Mutational analysis of a nanobody designed against the UPF0235 protein VMP03_15980

The target was VMP03_15980, a bacterial protein of the UPF0235 family. The site was mainly helical, an alanine-rich surface with charged residues at its margins.

Target sequence: MAGEGVWRVGGDLLLDVRLTPRADRDRIDGPSTLSDDATVLAVRVRAVPEDGKANAALTMLLAKALGLPKSRVTLETGATQRRKTLRIADADDAVEAAVRALLAR

Starting nanobody: QVQLVESGGGSVQPGESLRLSCQASGRIFRFLTMAWYRQAPGKQRELVARISTSGSTTYGDSAWGRFTISRDNTRNTVYLQMTSLNVEDTAVYYCNGEFRFPGDPDLVVHYWGRGTQVTVSS

Here is the predicted structure of the unmutated complex.
Amino acid sequence: MAGEGVWRVGGDLLLDVRLTPRADRDRIDGPSTLSDDATVLAVRVRAVPEDGKANAALTMLLAKALGLPKSRVTLETGATQRRKTLRIADADDAVEAAVRALLAR
Amino acid sequence: QVQLVESGGGSVQPGESLRLSCQASGRIFRFLTMAWYRQAPGKQRELVARISTSGSTTYGDSAWGRFTISRDNTRNTVYLQMTSLNVEDTAVYYCNGEFRFPGDPDLVVHYWGRGTQVTVSS
């Protein structure tokens, strides 16, 4: 269910994030509730937003935390917005537990 | 949302046994390292026993030789079998679950139960 910040589509997971670029460090901050009551995973990256650099840093940071190859985490929507949806391909139960733990942090 | 609920606490006399249970909601249980902690009045919380996802166990000094931790992944439940109880075992016993991320050893999520009281008195 999209309002919970993570949901399954087939073998994949979709994950709503809110990205803060130009931060002092790369960090997965944990859940945040937006003004429409949607839950997202708040993430900050040092990278600038230009030329897809922050998007690349975001997907890399997530893949590393989950112990996944970079190609398993891709941007589904929101390339030019702070609120984005990521796709985590072929997410088994262990990966789902990890993503849900990030949202419980 | 993961919730941990302890049960099995109560009042017993020295030398008796109790079995504590902790049941986890959700599907995350089998991915958690589970543990029991306890806190007696006026003392700091201390580790009693820990059991990894693969079933490997470690015990704190207070449990030495008397307590056994075990888990049942089909019931999402961890147990603490306590034997030869004495008055020094009187405490609130807390269930703990820990999720460690494979790609970031400093990123750890802890889940805590509300605790169950164990009282040992004659």

Residues were numbered sequentially along each chain, not by an antibody scheme. All structures and effects came from comparing computational predictions, and none was measured.

In the starting design, the binder's CDR1 met one end of the target's C-terminal helix. Binder R27 and R30 formed salt bridges with target D93, while I28 and F31 rested on target A97. From CDR3, F99, F101, L107, V109 and Y111 covered the target from A97 to R105, and P102 and G103 reached target L66 and A65 on another helix. Every mutation was made in the binder, on the current lead, which was initially this design.

Trial 1. The predicted effect of G103->E with L107->Y was to weaken binding greatly. Binder G103 had made a backbone hydrogen bond with target A65, and L107 had lain against target R105. The variant could not be placed on the target with confidence. Both replacements added bulk, but either could have been responsible, and neither was kept.

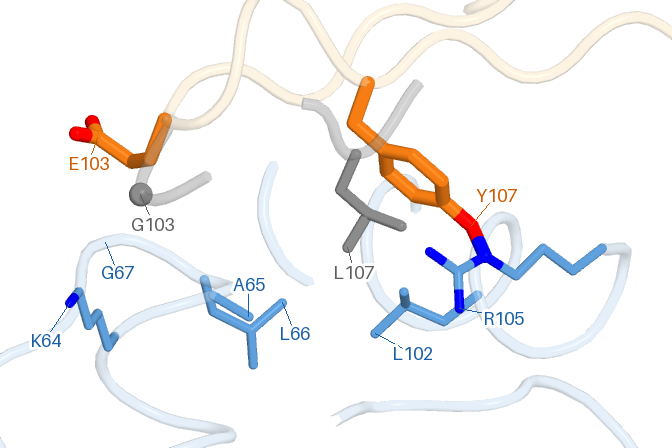
Binder G103->E and L107->Y near target A65, L102 and R105, with old side chains in gray, new ones in orange and target residues in blue. In every panel, a dashed line is a polar contact in that particular model; the description keeps to bonds found in a majority of the models.

Trial 2. Against the current lead, I28->L was predicted to leave the nanobody a poorer binder. Leucine kept the isoleucine's contact with target A97 and also reached A101. However, binder R27 lost its salt bridge to target D93, while binder L107 and V109 lost touch with target R105 and A101, respectively. The altered branching may have shifted the whole fit, so isoleucine stayed.

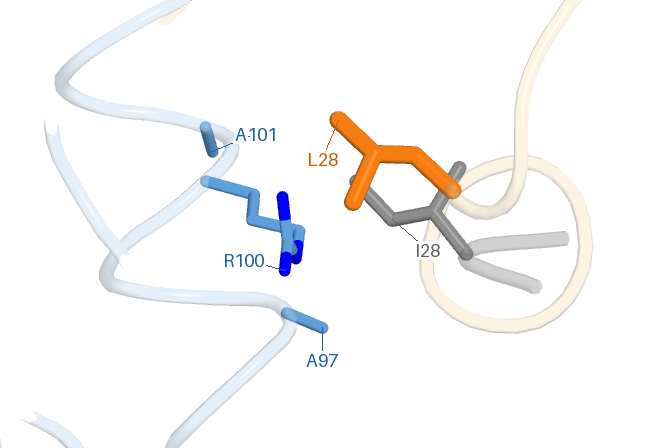
Binder I28->L beside target A97, R100 and A101.

Trial 3. The variant carrying F31->Y and Y111->Q was modelled to engage the target less strongly than the current lead did. Y31 covered target D93, A94 and A97 as phenylalanine had. Q111 exchanged aromatic packing on target A104 for a hydrogen bond to its backbone, and binder R30 lost its salt bridge with target D93. Added polarity perhaps suited this surface poorly, though the mutations were not separated. Both were dropped.

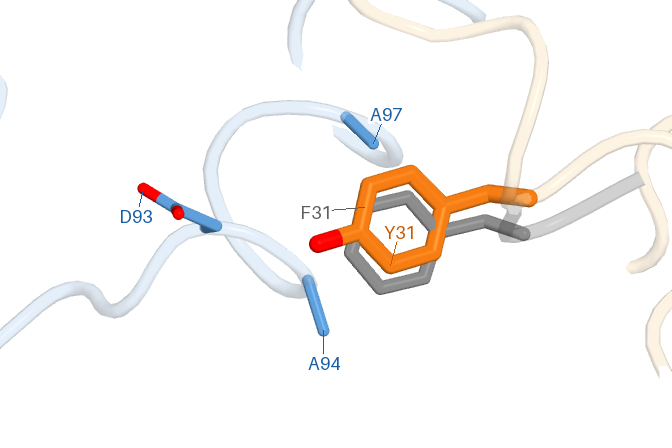
Binder F31->Y beside target D93, A94 and A97.

Trial 4. After L107->M and V109->K, the nanobody was expected to bind about as before. Position 107 moved from target R105 to target I28. Where valine had packed against target A101 and R105, K109 lay on A104 and hydrogen-bonded to the backbone of A104 and R105. Binder G103 lost its bond to target A65. Gains and losses apparently balanced, and the current lead was retained.

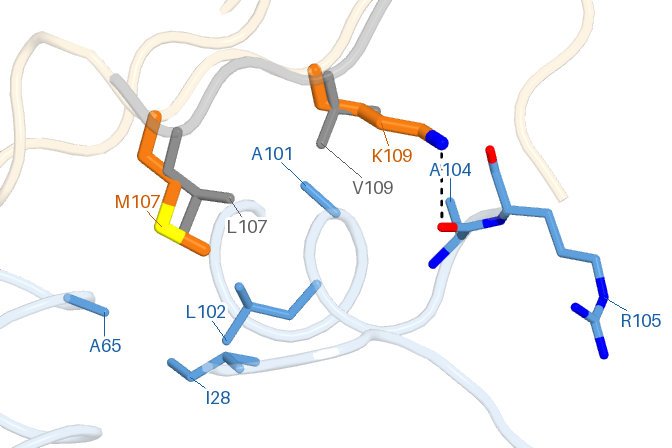
Binder L107->M and V109->K near target I28, A101, A104 and R105.

Trial 5. In terms of predicted binding, G103->L made the nanobody inferior to the current lead. The backbone hydrogen bond to target A65 disappeared, and leucine only grazed target K64 and G67. Glycine, which has no side chain and can adopt unusual backbone angles, probably let the loop approach more closely. It was kept.

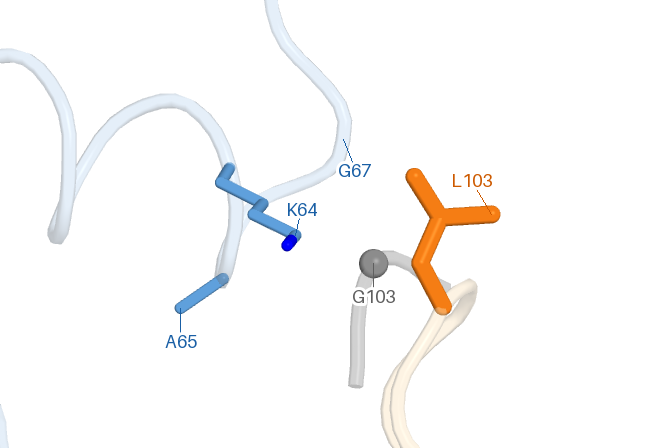
Binder G103->L beside target K64, A65 and G67.

Trial 6. Together, F101->E and L107->D were predicted to weaken binding severely. Binder F101 had covered target A98, A101 and L102, and L107 had touched target R105, but no reliable arrangement emerged for the variant. Burying a carboxylate against nonpolar residues is costly, a plausible explanation that the chance of pairing aspartate with target R105 did not offset. The pair was discarded.

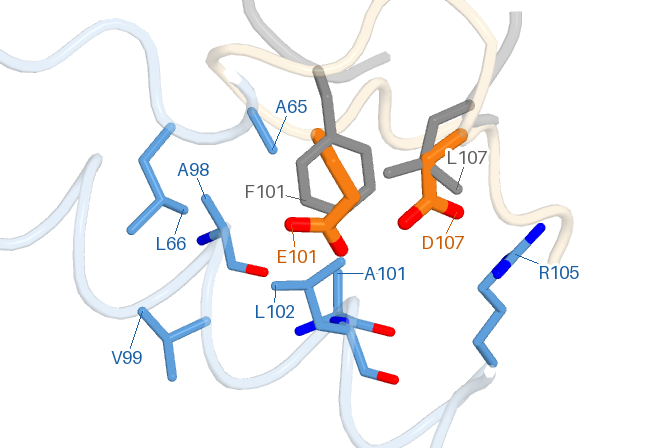
Binder F101->E and L107->D, laid onto the earlier design's pose, near target A98, A101, L102 and R105.

Trial 7. Compared with the current lead, F31->L was predicted to yield a far poorer binder. The phenyl ring had spanned target D93, A94 and A97, and with leucine the binding mode became uncertain. Because this mutation stood alone, it suggested that hydrophobicity was insufficient here and that the shallow surface needed a broad, flat ring. F31 remained.

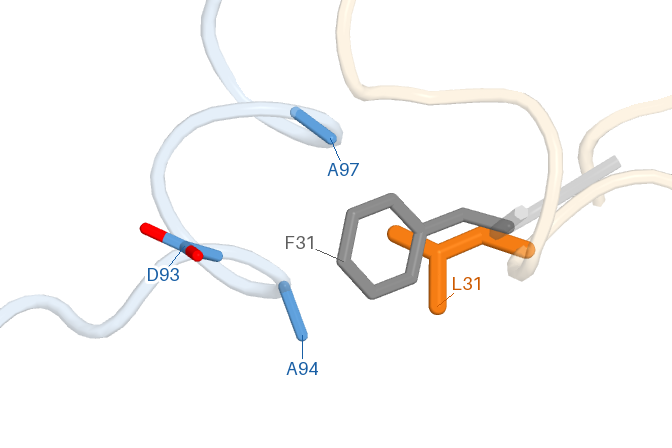
Binder F31->L beside target D93, A94 and A97.

Trial 8. The F101->H variant was computed to engage the target much less strongly than the current lead did, and was rejected. No dependable model of the complex was obtained. Histidine is aromatic but polar, and the side chains of target A98, A101 and L102, which phenylalanine had covered, presumably left its ring nitrogens without hydrogen-bond partners.

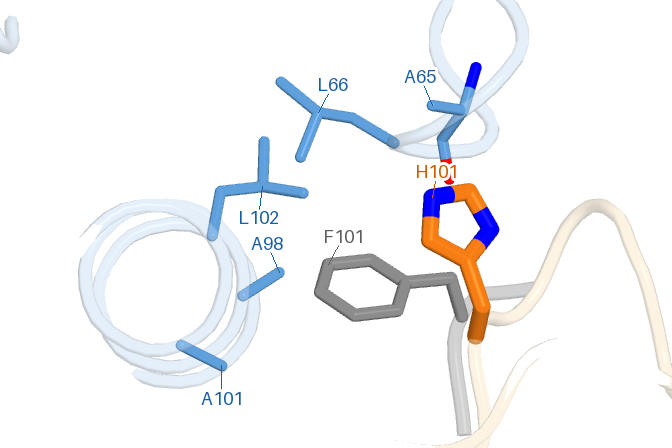
Binder F101->H, laid onto the earlier design's pose, near target A98, A101 and L102.

Trial 9. After F99->L and L107->V, the nanobody was expected to bind far more loosely. Binder F99 had lain across target A97, A98 and A101, and L107 against target R105. The variant had no convincing placement. Shrinking both side chains may have left the interface underfilled in this background, although their separate contributions were unknown. Neither was carried forward.

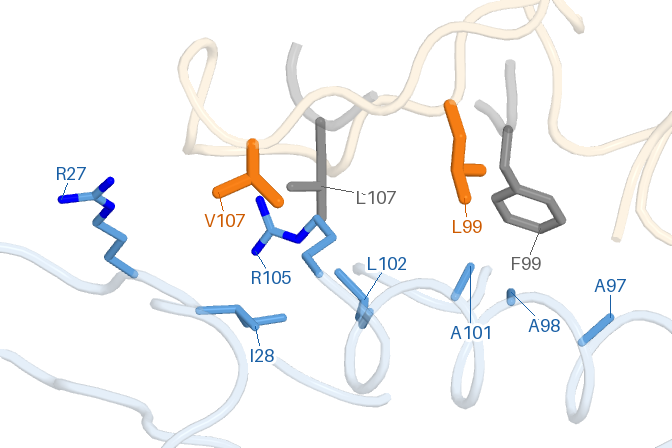
Binder F99->L and L107->V near target A97, A98, A101, L102 and R105.

Trial 10. For binding the target, I28->E was predicted to make the nanobody superior to the current lead. Glutamate packed against target A97 just as isoleucine had, so the contacts did not explain the gain. Attraction to the nearby target R100 was conceivable, but no salt bridge was seen. This variant became the current lead.

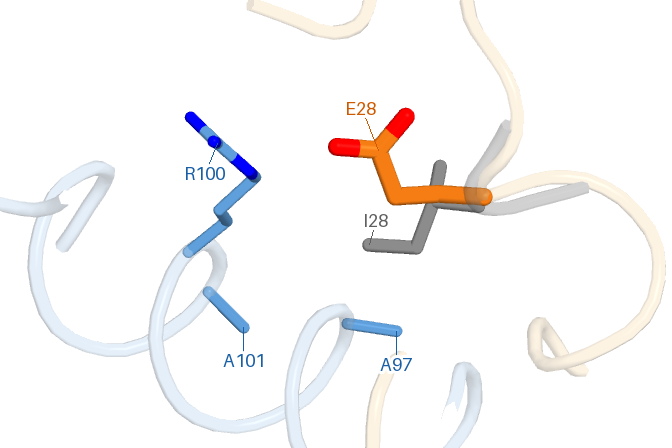
Binder I28->E beside target A97, R100 and A101.

Trial 11. The modelled effect of F101->E with G103->L was a large loss of binding, and the current lead stood. The mutations replaced the ring that covered target A98, A101 and L102 and the glycine that bonded to target A65, leaving no trustworthy structure of the complex. G103->L had already been unfavorable alone, and a charge on the nonpolar patch probably added to the penalty.

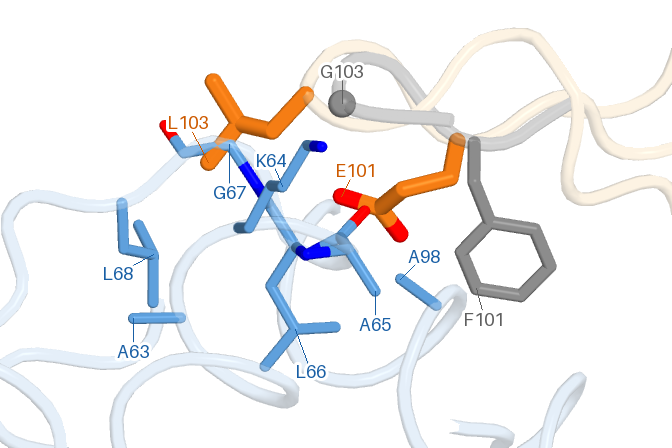
Binder F101->E and G103->L, laid onto the earlier design's pose, near target A65, L66, G67 and A98.

Trial 12. Against the current lead, F99->L with F101->M was predicted to produce a better binder. L99 preserved the packing on target A97, A98 and A101. M101 kept target A98 and L102 but gave up A101, and binder L107 newly reached target L102. Unlike glutamate or histidine, methionine kept position 101 nonpolar, and the smaller pair may have let CDR3 settle more snugly. Both mutations entered the current lead.

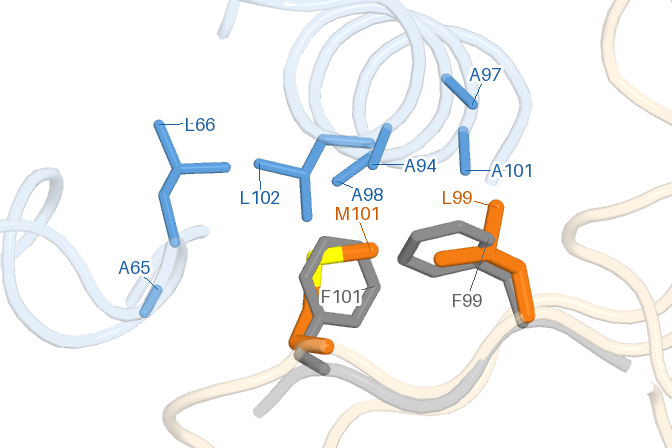
Binder F99->L and F101->M against target A97, A98, A101 and L102.

Trial 13. The M101->F revertant was predicted to engage the target far less strongly than the current lead did. Phenylalanine retained methionine's contacts with target A98 and L102 and added A65 and L66, but binder Y111 came away from target A104. The rigid ring may have tilted the loop, so touching more residues brought no benefit. This trial isolated methionine as the preferred partner for binder L99, and M101 stayed.

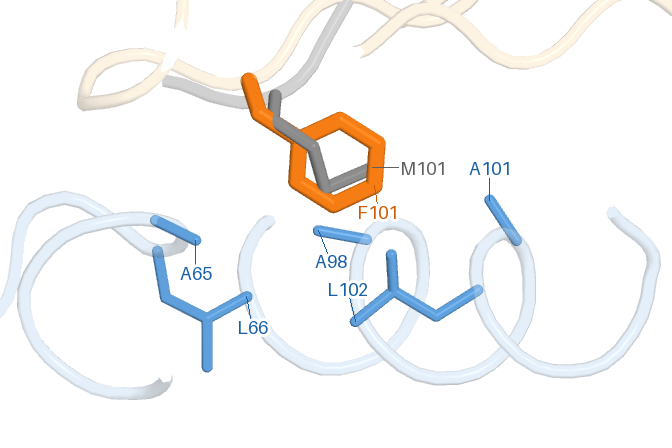
Binder M101->F among target A65, L66, A98, A101 and L102.

Trial 14. After R30->K and L99->M, predicted binding was essentially unchanged. M99 covered target A97, A98 and A101 as leucine had, whereas K30 lost arginine's salt bridge to target D93 and found no lasting partner. Either that bridge contributed modestly or methionine compensated for it. The current lead kept R30 and L99.

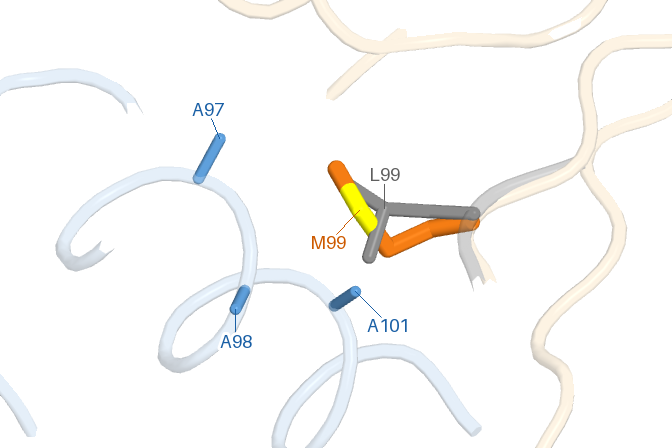
Binder L99->M beside target A97, A98 and A101.

Trial 15. In modelled binding, L107->Y with V109->A made the nanobody far inferior to the current lead. Binder L107 had packed against target L102 and R105, and V109 against target A101 and R105. The variant's position could not be established. Tyrosine may have been too bulky, as was also possible in trial 1, or alanine too short. Both were set aside.

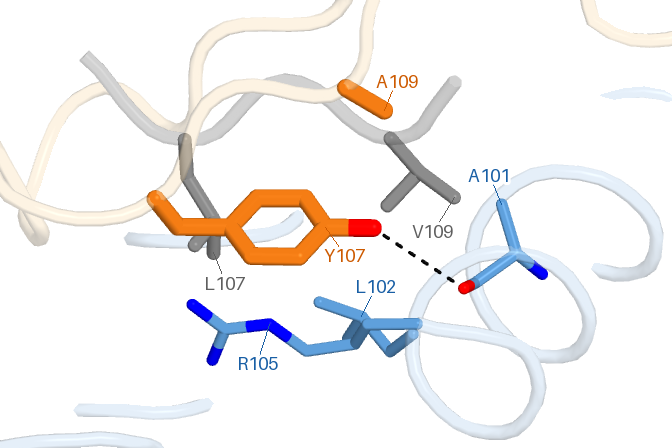
Binder L107->Y and V109->A near target A101, L102 and R105.

Trial 16. The predicted effect of E28->S with R30->T was to weaken binding. Serine only brushed target A97, on which glutamate had packed, and threonine held no stable contact in place of the salt bridge to target D93. Both side chains were probably too short. Since trial 14 had tolerated loss of the bridge, position 28 may have mattered more, but it was not isolated. Neither mutation was adopted.

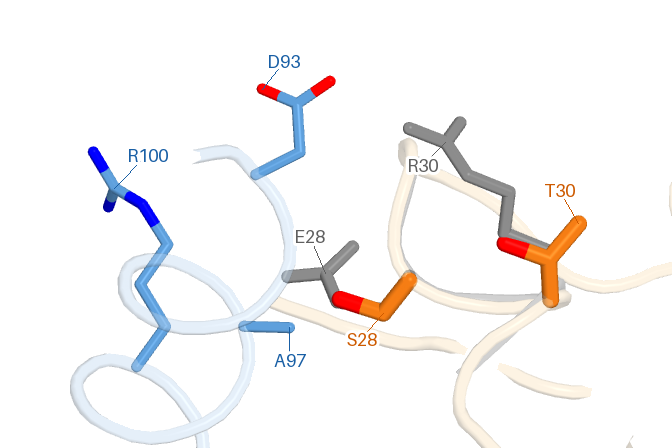
Binder E28->S and R30->T near target D93, A97 and R100.

Trial 17. Relative to the current lead, E28->M with Y111->W was predicted to give a better binder. M28 extended glutamate's packing from target A97 to A101. W111 lay on target A101 and A104, as tyrosine did in the current lead, but with a larger ring. Fuller nonpolar coverage was a plausible cause, though neither mutation could be credited alone. Both were kept.

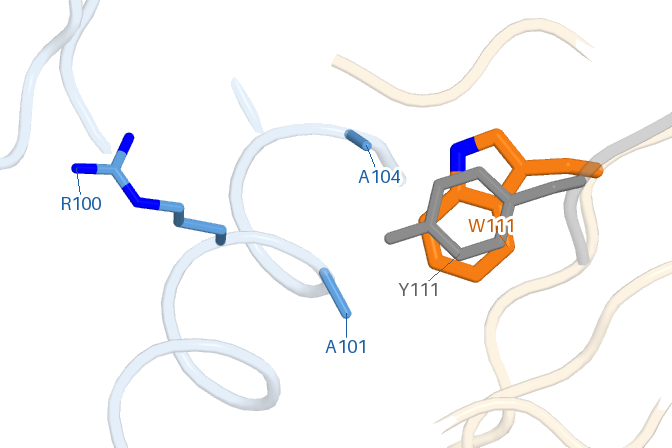
Binder Y111->W beside target R100, A101 and A104.

This last variant was the best design overall, differing from the start by I28->M, F99->L, F101->M and Y111->W. It was predicted to bind far better than the starting nanobody, and its interface was modelled with confidence.

Final nanobody: QVQLVESGGGSVQPGESLRLSCQASGRMFRFLTMAWYRQAPGKQRELVARISTSGSTTYGDSAWGRFTISRDNTRNTVYLQMTSLNVEDTAVYYCNGELRMPGDPDLVVHWWGRGTQVTVSS

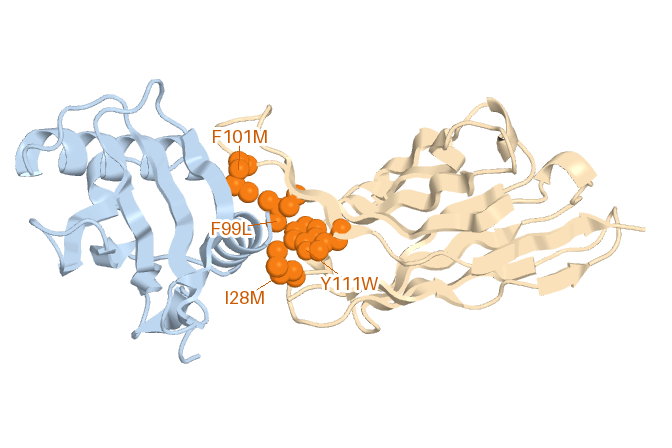
The final complex, with the target in pale blue, the binder in pale orange and the side chains that differ from the start as orange spheres.

The predictions favored close nonpolar coverage of the target's C-terminal helix. They supported phenylalanine at binder position 31, over target D93, A94 and A97, and flexible methionine at 101, over target A98 and L102, paired with leucine or possibly methionine at 99. Position 28 did best with a long side chain, glutamate or methionine, on target A97, and tryptophan at 111 accompanied the best result over target A101 and A104. Binder L107 and V109 suited the end of the helix, although methionine and lysine together were tolerated.

At the margins, the models favored binder G103 for its approach to target A65, beside P102 on target L66. Binder R30 kept its salt bridge to target D93, but this appeared dispensable, and the bridge from binder R27 was absent from the final interface. The predictions argued against polar or charged residues at binder position 101, phenylalanine there alongside L99, leucine at 28 or 31, and bulk at 103. On evidence from paired mutations only, they also discouraged tyrosine, aspartate or valine at 107, alanine at 109 and short polar side chains at 28 and 30.